Swap by swap: a nanobody against an anti-sigma factor antagonist

The target was an anti-sigma factor antagonist from a candidate division KSB1 bacterium.

Target sequence: MQLIANTAEGITTLNLHGKLDSFTSNRLQEELLGLLVEGARKVIVDFSQVDYISSAGIRVFYVAAQRLEEISGRMVFCALPPHVKKIFDIVDMSSEFKIFATPGEAFRHLREEVS

Starting nanobody, numbered sequentially along the chain: QVQLVESGGGLVQAGGSLRLSCAASGNIRRFYTMGWYRQTPGSQRELVATILMIPGIDAGNTNYVDSVKGRFTISGDNAKNTVYLQMSSLKPEDTAVYYCNLLERNFKYYIRTNYWGQGTQVTVSS

Predicted complex (target, then binder):
């Protein structure tokens, strides 16, 4: 599992690579929460390179979303591969988060959002 | 809407144990935080413990107020929408009305709704 973060216009895009499972989720959580400590407030999570996600991986994003809400931040998802989208639908995560087809759409959404 | 029913309170001697339960029923959304708060006469409700409940995944990510760490344990049963507070090594200062809380959250529209139980009395005699 690899995480690449890029910030532009106060918006941080996380490009996730590989498997998000019980072996990798603690590191993912530490890195994601660390970005929030460092000042990230508007976050895009790009799933285009994600091979697999388990319940442990999904829980990380609920924890991060709760933390962002507490500090008036926002998190959105984009570019879900079909196998990730299927899992999100099964656990009804699509009703709880904004999900965009592309990172460009996600970026435009967060840029236009007023706190 | 959502209803919360607490049980398990009562009278216990210092050093003893109690287990509180809170069952949630009604139209519950998929993401919520459950927890326990406590209140003594003349004071505001204080956080005791919280747990993150994600139906279809699991319950986890617990938090505790410092005064109960190592003595109290919160746990959840997602299938029953129920949270438990195991209280051990009870002290007279733990005497309070304990309230169950459910906070529904939505990260699509950032809507928050709190639900509260009726409270259950815990009394710890010296």
């Amino acid at each position: 599992m690899q995480l690449i973060a890029n910030t532009a216009e106060g918006i941080t895009t996380l490009n996730l690579h590989g498997k998000l499972d019980s072996f990798t989720s603690n590191r993912l959580q530490e890195e994601l929460l660390g970005l929030l400590v460092e000042g990230a407030r508007k976050v895009i999570v790009d799933f285009s390179q994600v091979d697999y996600i388990s319940s442990a991986g999904i829980r990380v994003f609920y924890v991060a979303a709760q933390r962002l809400e507490e500090i008036s931040g926002r998190m959105v998802f984009c570019a879900l591969p079909p196998h990730v989208k299927k899992i999100f639908d099964i656990v009804d995560m699509s009703s709880e988060f904004k999900i965009f087809a592309t990172p460009g759409e996600a970026f435009r959404h967060l840029r236009e959002e007023v706190s | 809407q959502v209803q919360l029913v607490e049980s398990g309170g009562g009278l216990v001697q210092a050093g003893g144990s109690l287990r509180l339960s809170c069952a949630a029923s009604g139209n519950i959304r998929r993401f919520y935080t459950m927890g326990w708060y406590r209140q003594t006469p003349g004071s505001q409700r204080e956080l005791v413990a919280t747990i993150l409940m994600i139906p279809g995944i699991d319950a986890g990510n617990t938090n505790y107020v410092d005064s109960v760490k190592g003595r109290f344990t919160i746990s959840g049963d997602n299938a029953k929408n129920t949270v438990y507070l195991q209280m051990s090594s009870l002290k007279p200062e733990d005497t309070a009305v304990y309230y169950c809380n459910l906070l529904e959250r939505n990260f699509k529209y950032y809507i928050r709704t709190n639900y509260w139980g009726q409270g259950t009395q815990v009394t710890v005699s010296s």

Every structure and binding effect described here was computed rather than measured.

The first step made the binder swaps Arg29→Lys, Ile57→Tyr and Phe107→Ile, and predicted affinity fell relative to the starting design. Phe107 had lain against target Ala65, Gln66, Glu69 and Phe97, its backbone hydrogen-bonded to that of target Glu96. Isoleucine kept only Glu69 and Phe97, suggesting that it filled this site less well than a ring. Tyr57 traded target Ile58 for Arg59, while position 29 made no lasting contact. As with every step that brought no gain, the swaps were dropped.

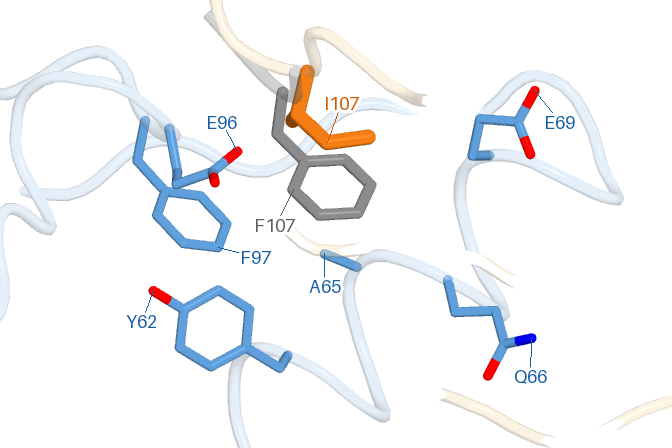
Phe107→Ile, with the old side chain in gray, the new in orange, and target residues including Ala65, Gln66, Glu96 and Phe97 in blue. Throughout, dashed lines are the polar contacts of just the one model drawn; a bond that most other predictions lack is treated as absent in the text.

Next came Ile57→Glu and Lys108→Ser, which were expected to weaken binding. Glu57 formed hydrogen bonds to target Ser55 and the Ala56 backbone but left Ile58. Ser108 kept the backbone pairing with target Glu96, yet no longer rested against Phe97. New hydrogen bonds may have been poor payment for lost nonpolar contact.

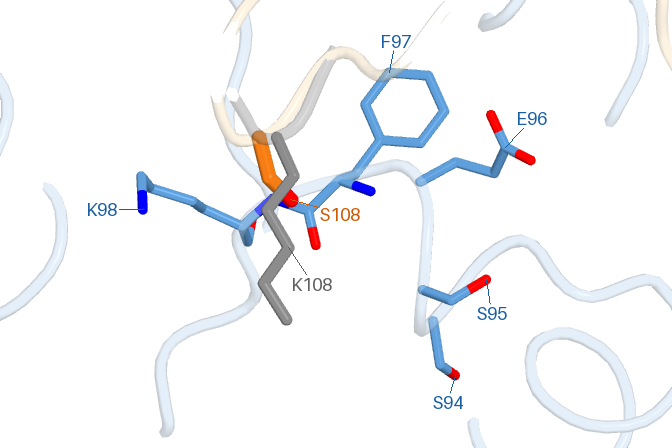
Lys108→Ser beside target residues Ser94 to Lys98.

The variant with Tyr32→Lys, Leu52→Met and Asp58→Glu behaved as an improved binder in the prediction, and became the best design so far. Leu52 had only grazed the target, whereas the longer, flexible methionine settled against target Tyr62. Glu58 kept a backbone hydrogen bond to target Arg59 but lost the salt bridge, and position 32 stayed out of steady contact. Binder Phe107 also reached target Tyr62, so closer packing around that ring was a plausible cause, although no swap was tested alone.

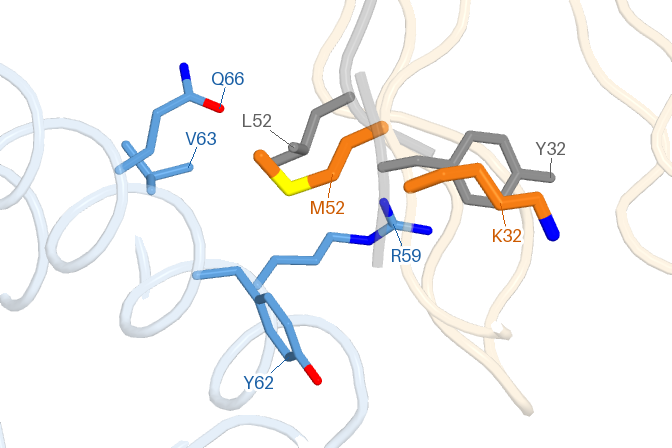
Leu52→Met and Tyr32→Lys, with target Arg59, Tyr62, Val63 and Gln66.

The predicted outcome of Phe31→Leu, Gly56→Leu and Ile57→Thr was a loss of binding. Leu31 kept the same partners, and Leu56 found target Ile90 and Val91. The smaller, polar Thr57, however, let go of target Ile58 and Val91, while binder Glu58 and Asn61 lost their hydrogen bonds to target Arg59. This stretch around CDR2, the second binding loop, may have been unseated.

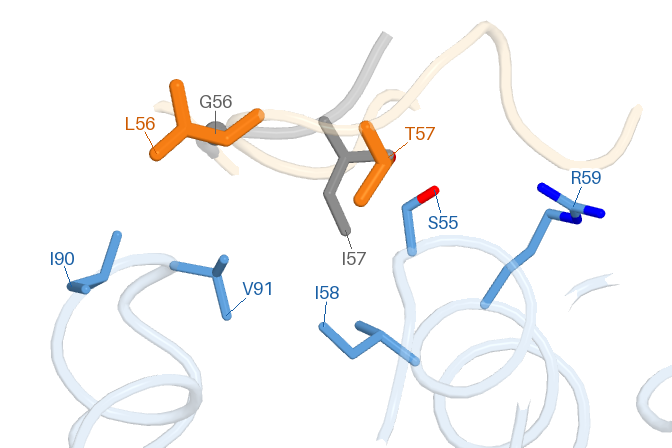
Ile57→Thr and Gly56→Leu near target Ser55, Ile58, Ile90 and Val91.

The Tyr109→Glu and Tyr110→Arg variant showed essentially unchanged predicted binding and was not kept. Position 109 had no stable partner before or after. Arg110 still lay against target Arg74 and added a salt bridge to target Glu113, but repulsion between the neighboring arginines may have cancelled that benefit.

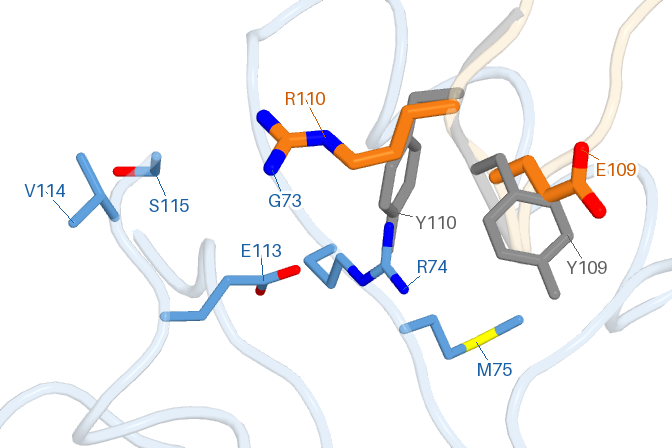
Tyr110→Arg and Tyr109→Glu, with target Arg74, Met75 and Glu113.

With Pro55→Phe, Asn106→Val and Phe107→Met, predicted affinity fell far below that of the best design so far. Valine could not supply the hydrogen bonds Asn106 had made to target Glu96 and the Ser95 backbone. Met107 lost target Tyr62, Gln66 and the backbone pairing with Glu96, while binder position 55 remained marginal. The damage probably lay at positions 106 and 107, neighbors in CDR3, the third binding loop.

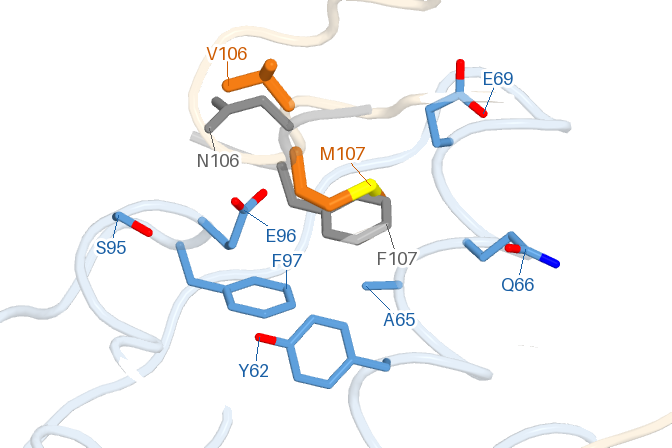
Phe107→Met and Asn106→Val among target Tyr62, Gln66, Ser95, Glu96 and Phe97.

For Phe31→Tyr, Pro55→Ile and Arg105→Gln, the prediction was weaker binding. Neutral Gln105 kept a hydrogen bond to target Gln66 but gave up the salt bridge with Glu69. Tyr31 exchanged contact with target Glu96 for a hydrogen bond to Gln66, and Ile55 hardly reached the surface. Binder Arg30 also lost its salt bridge to target Asp92, so poorer charge pairing was a reasonable explanation.

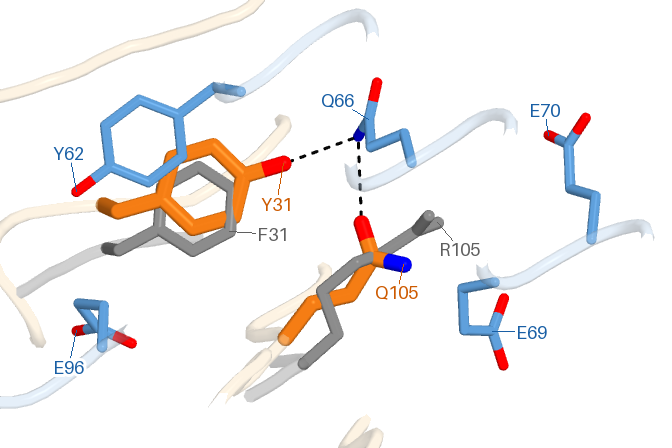
Arg105→Gln and Phe31→Tyr, with target Tyr62, Gln66, Glu69 and Glu96.

The variant carrying Asn106→Tyr, Lys108→Asp and Tyr110→Ala was modelled as a compromised binder. None of the new residues made more than a glancing contact, and the backbone bonds from binder positions 107 and 108 to target Glu96 disappeared. Aspartate may have been too short to follow lysine along target Phe97 and Lys98, and its charge unwelcome near Glu96.

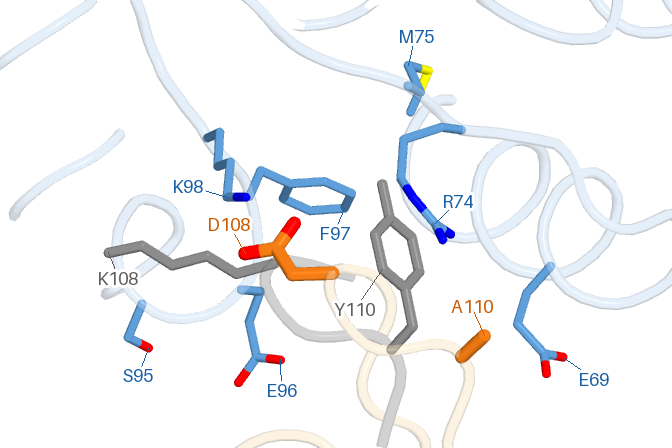
Lys108→Asp and Tyr110→Ala, with target Arg74, Glu96, Phe97 and Lys98.

The computed outcome of Phe31→Met, Gly56→Ile and Ile57→Ser was a large loss of binding. Where Ile57 had covered target Ser55, Ile58 and Val91, the small, polar serine held no lasting contact. Ile56 took over target Ser55 and Val91 but not Ile58, and Met31 kept target Tyr62 but left Glu96. Binder Glu58 and Asn61 again lost their hydrogen bonds to target Arg59. Either the missing isoleucine at 57 or the loss of glycine's backbone freedom at 56 could have displaced the loop.

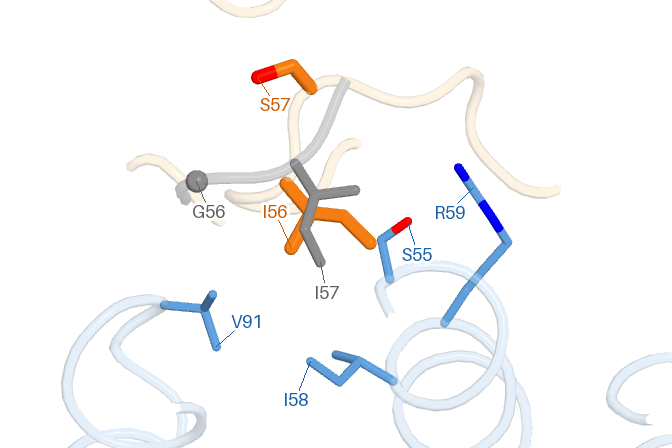
Ile57→Ser and Gly56→Ile, with target Ser55, Ile58, Arg59 and Val91.

The Ile54→Asn, Glu58→Ala and Tyr110→Val variant showed far poorer predicted binding. Ala58 retained the backbone bond to target Arg59, and Val110 still touched target Arg74. Asn54, though, no longer leaned on target Arg59, and binder Ile57 shifted from target Ser55 and Ile58 toward Arg59. Disturbed nonpolar packing in CDR2 may have contributed, but the contacts did not fully explain so large a drop.

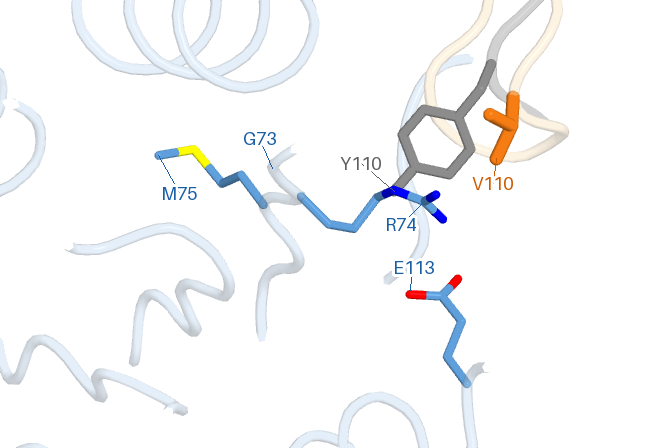
Tyr110→Val near target Gly73, Arg74, Met75 and Glu113.

For Phe31→Leu with Tyr110→Thr, modelled affinity fell steeply. This time Leu31 held neither target Tyr62 nor Glu96, and Thr110 moved from target Arg74 to Glu69. Binder Asn106 also lost its hydrogen bond to target Glu96. Replacing two broad rings with smaller side chains probably loosened the fit, though leucine had kept its contacts in an earlier step, so its effect seemed to depend on the accompanying swaps.

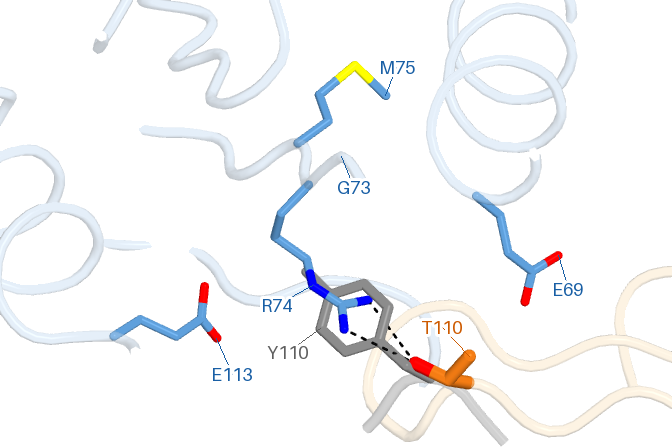
Tyr110→Thr, with target Glu69, Arg74, Met75 and Glu113.

Pro55→Leu and Asn106→Leu were together predicted to weaken binding. Leucine resembles asparagine in shape, and Leu106 still lay against target Glu96, but without an amide it lost the hydrogen bonds to that residue and to the target Ser95 backbone. Binder position 55 went from a slight touch to no steady contact. The result suggested that position 106 needed polar chemistry, although removing the rigid proline may also have mattered.

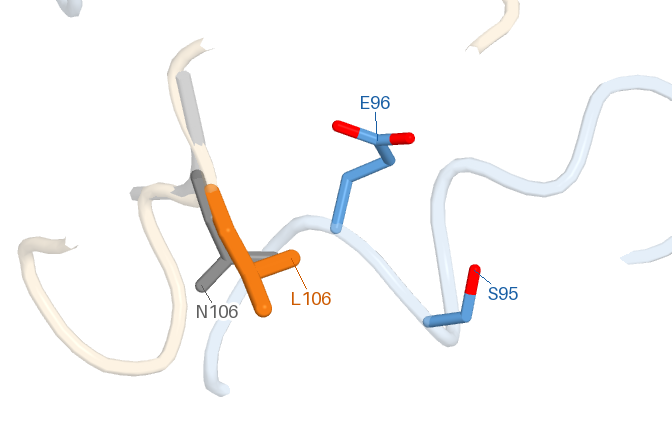
Asn106→Leu beside target Ser95 and Glu96.

The variant with Ile54→Val and Phe107→Val behaved in the model as a badly compromised binder. Val107 retained target Ala65 and Phe97 but lost Tyr62, Gln66, Glu69 and the backbone pairing with Glu96. Val54, one carbon smaller than isoleucine, kept target Tyr62 but lost Arg59. Both swaps preserved nonpolar character, which suggested that size and shape counted as well.

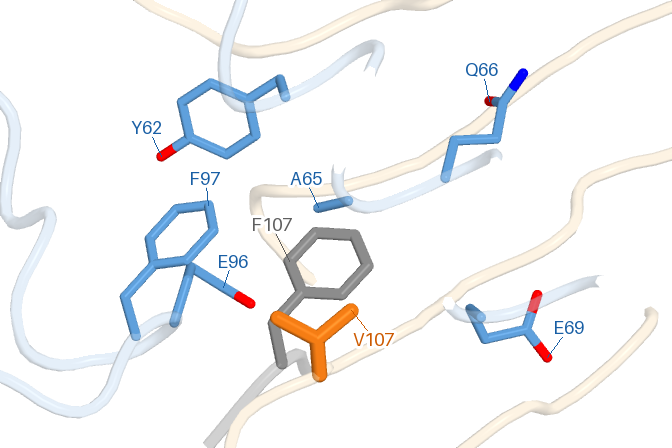
Phe107→Val among target Tyr62, Ala65, Gln66, Glu69, Glu96 and Phe97.

The predicted outcome of Leu103→Val and Thr113→Glu was a gain in binding, and both were carried forward. Neither binder position had a steady target partner before or after, so direct contacts did not explain it. Elsewhere, binder Thr33 gained a hydrogen bond to target Gln66, and binder Arg105 a salt bridge to target Glu70. The swaps may have altered how CDR3 sat, but those same contacts had also appeared in variants that fared worse.

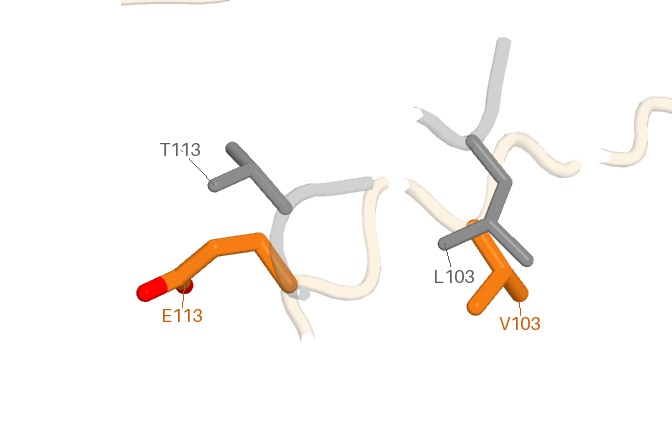
Leu103→Val and Thr113→Glu, with no target residue near enough to be drawn.

The Arg30→Lys, Glu104→Gly and Tyr110→Glu variant showed better computed binding and became the best design so far. Lys30 preserved the salt bridge to target Asp92 and also nestled against it. Glu110 gave up tyrosine's contacts with target Arg74, Lys98 and Glu113 for a salt bridge to Lys98, despite the like charge of target Glu113 nearby. Binder position 104 had no lasting contact, though glycine may have let the loop relax. Better charge pairing was a possible cause, but no single swap could take the credit.

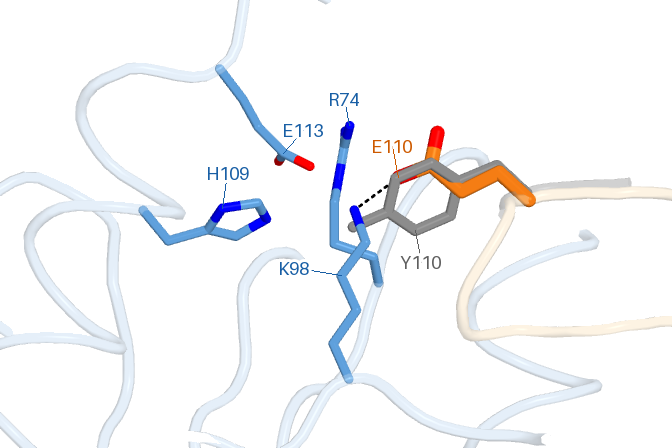
Tyr110→Glu, with target Arg74, Lys98, His109 and Glu113.

Pro55→Lys and Arg105→Ser were expected to weaken binding and were dropped. Arg105 had hydrogen-bonded to target Gln66 and formed salt bridges with both Glu69 and Glu70, whereas the short, neutral serine managed only a hydrogen bond to Glu69. Lys55 found no stable partner, and binder Glu110 lost its salt bridge to target Lys98. As with glutamine earlier, removing the positive charge facing this acidic patch was a likely cost.

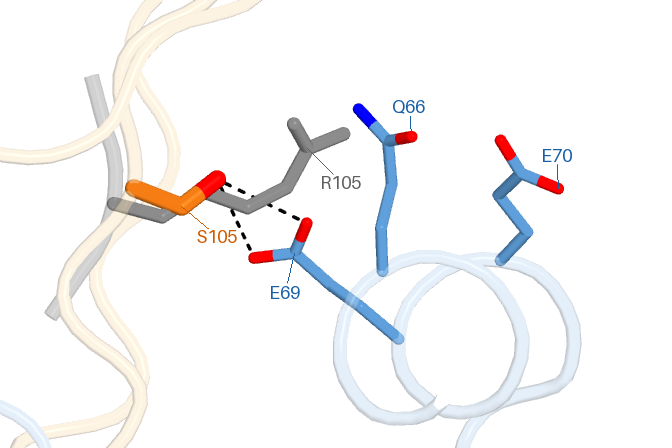
Arg105→Ser beside target Gln66, Glu69 and Glu70.

The best design overall combined Arg30→Lys, Tyr32→Lys, Leu52→Met, Asp58→Glu, Leu103→Val, Glu104→Gly, Tyr110→Glu and Thr113→Glu. It was predicted to bind far better than the starting design, with a confidently modelled interface.

Final sequence: QVQLVESGGGLVQAGGSLRLSCAASGNIRKFKTMGWYRQTPGSQRELVATIMMIPGIEAGNTNYVDSVKGRFTISGDNAKNTVYLQMSSLKPEDTAVYYCNLVGRNFKYEIRENYWGQGTQVTVSS

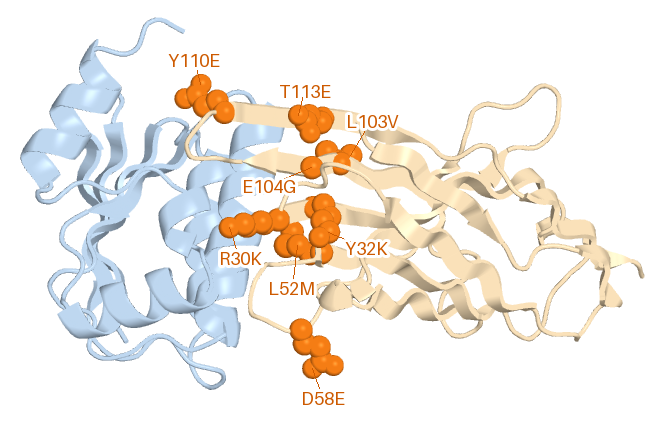
The whole final complex, with the target in pale blue, the binder in pale orange, and the side chains that differ from the start as orange spheres.

Because swaps always came in groups, the lessons for single positions remained inferences. In CDR3, the predictions favored phenylalanine at binder position 107, its ring set among target Tyr62, Ala65, Gln66 and Phe97. On either side they favored a hydrogen-bonding Asn106 and a long Lys108, with the backbone at 107 and 108 paired to target Glu96. Around target Tyr62 they favored the sizeable nonpolar side chains of binder Phe31, Met52 and Ile54, with binder Ile57 covering target Ser55 and Ile58. Hydrogen bonds from binder Asn61 and the Glu58 backbone to target Arg59 completed that region.

Among the charged contacts, the predictions favored arginine at binder position 105 facing target Glu69 and Glu70, and a positive residue at 30 facing target Asp92. Binder position 110 accepted tyrosine, arginine or glutamate, while small residues there appeared only in poorer variants. The changes to avoid, on these predictions, were losing the ring at 107 or 31, shrinking 54, making 57 polar, removing the amide at 106, shortening 108 and neutralizing 105. Replacing binder Pro55 or Gly56 never accompanied a gain either, perhaps because they shaped the loop despite scarcely meeting the target.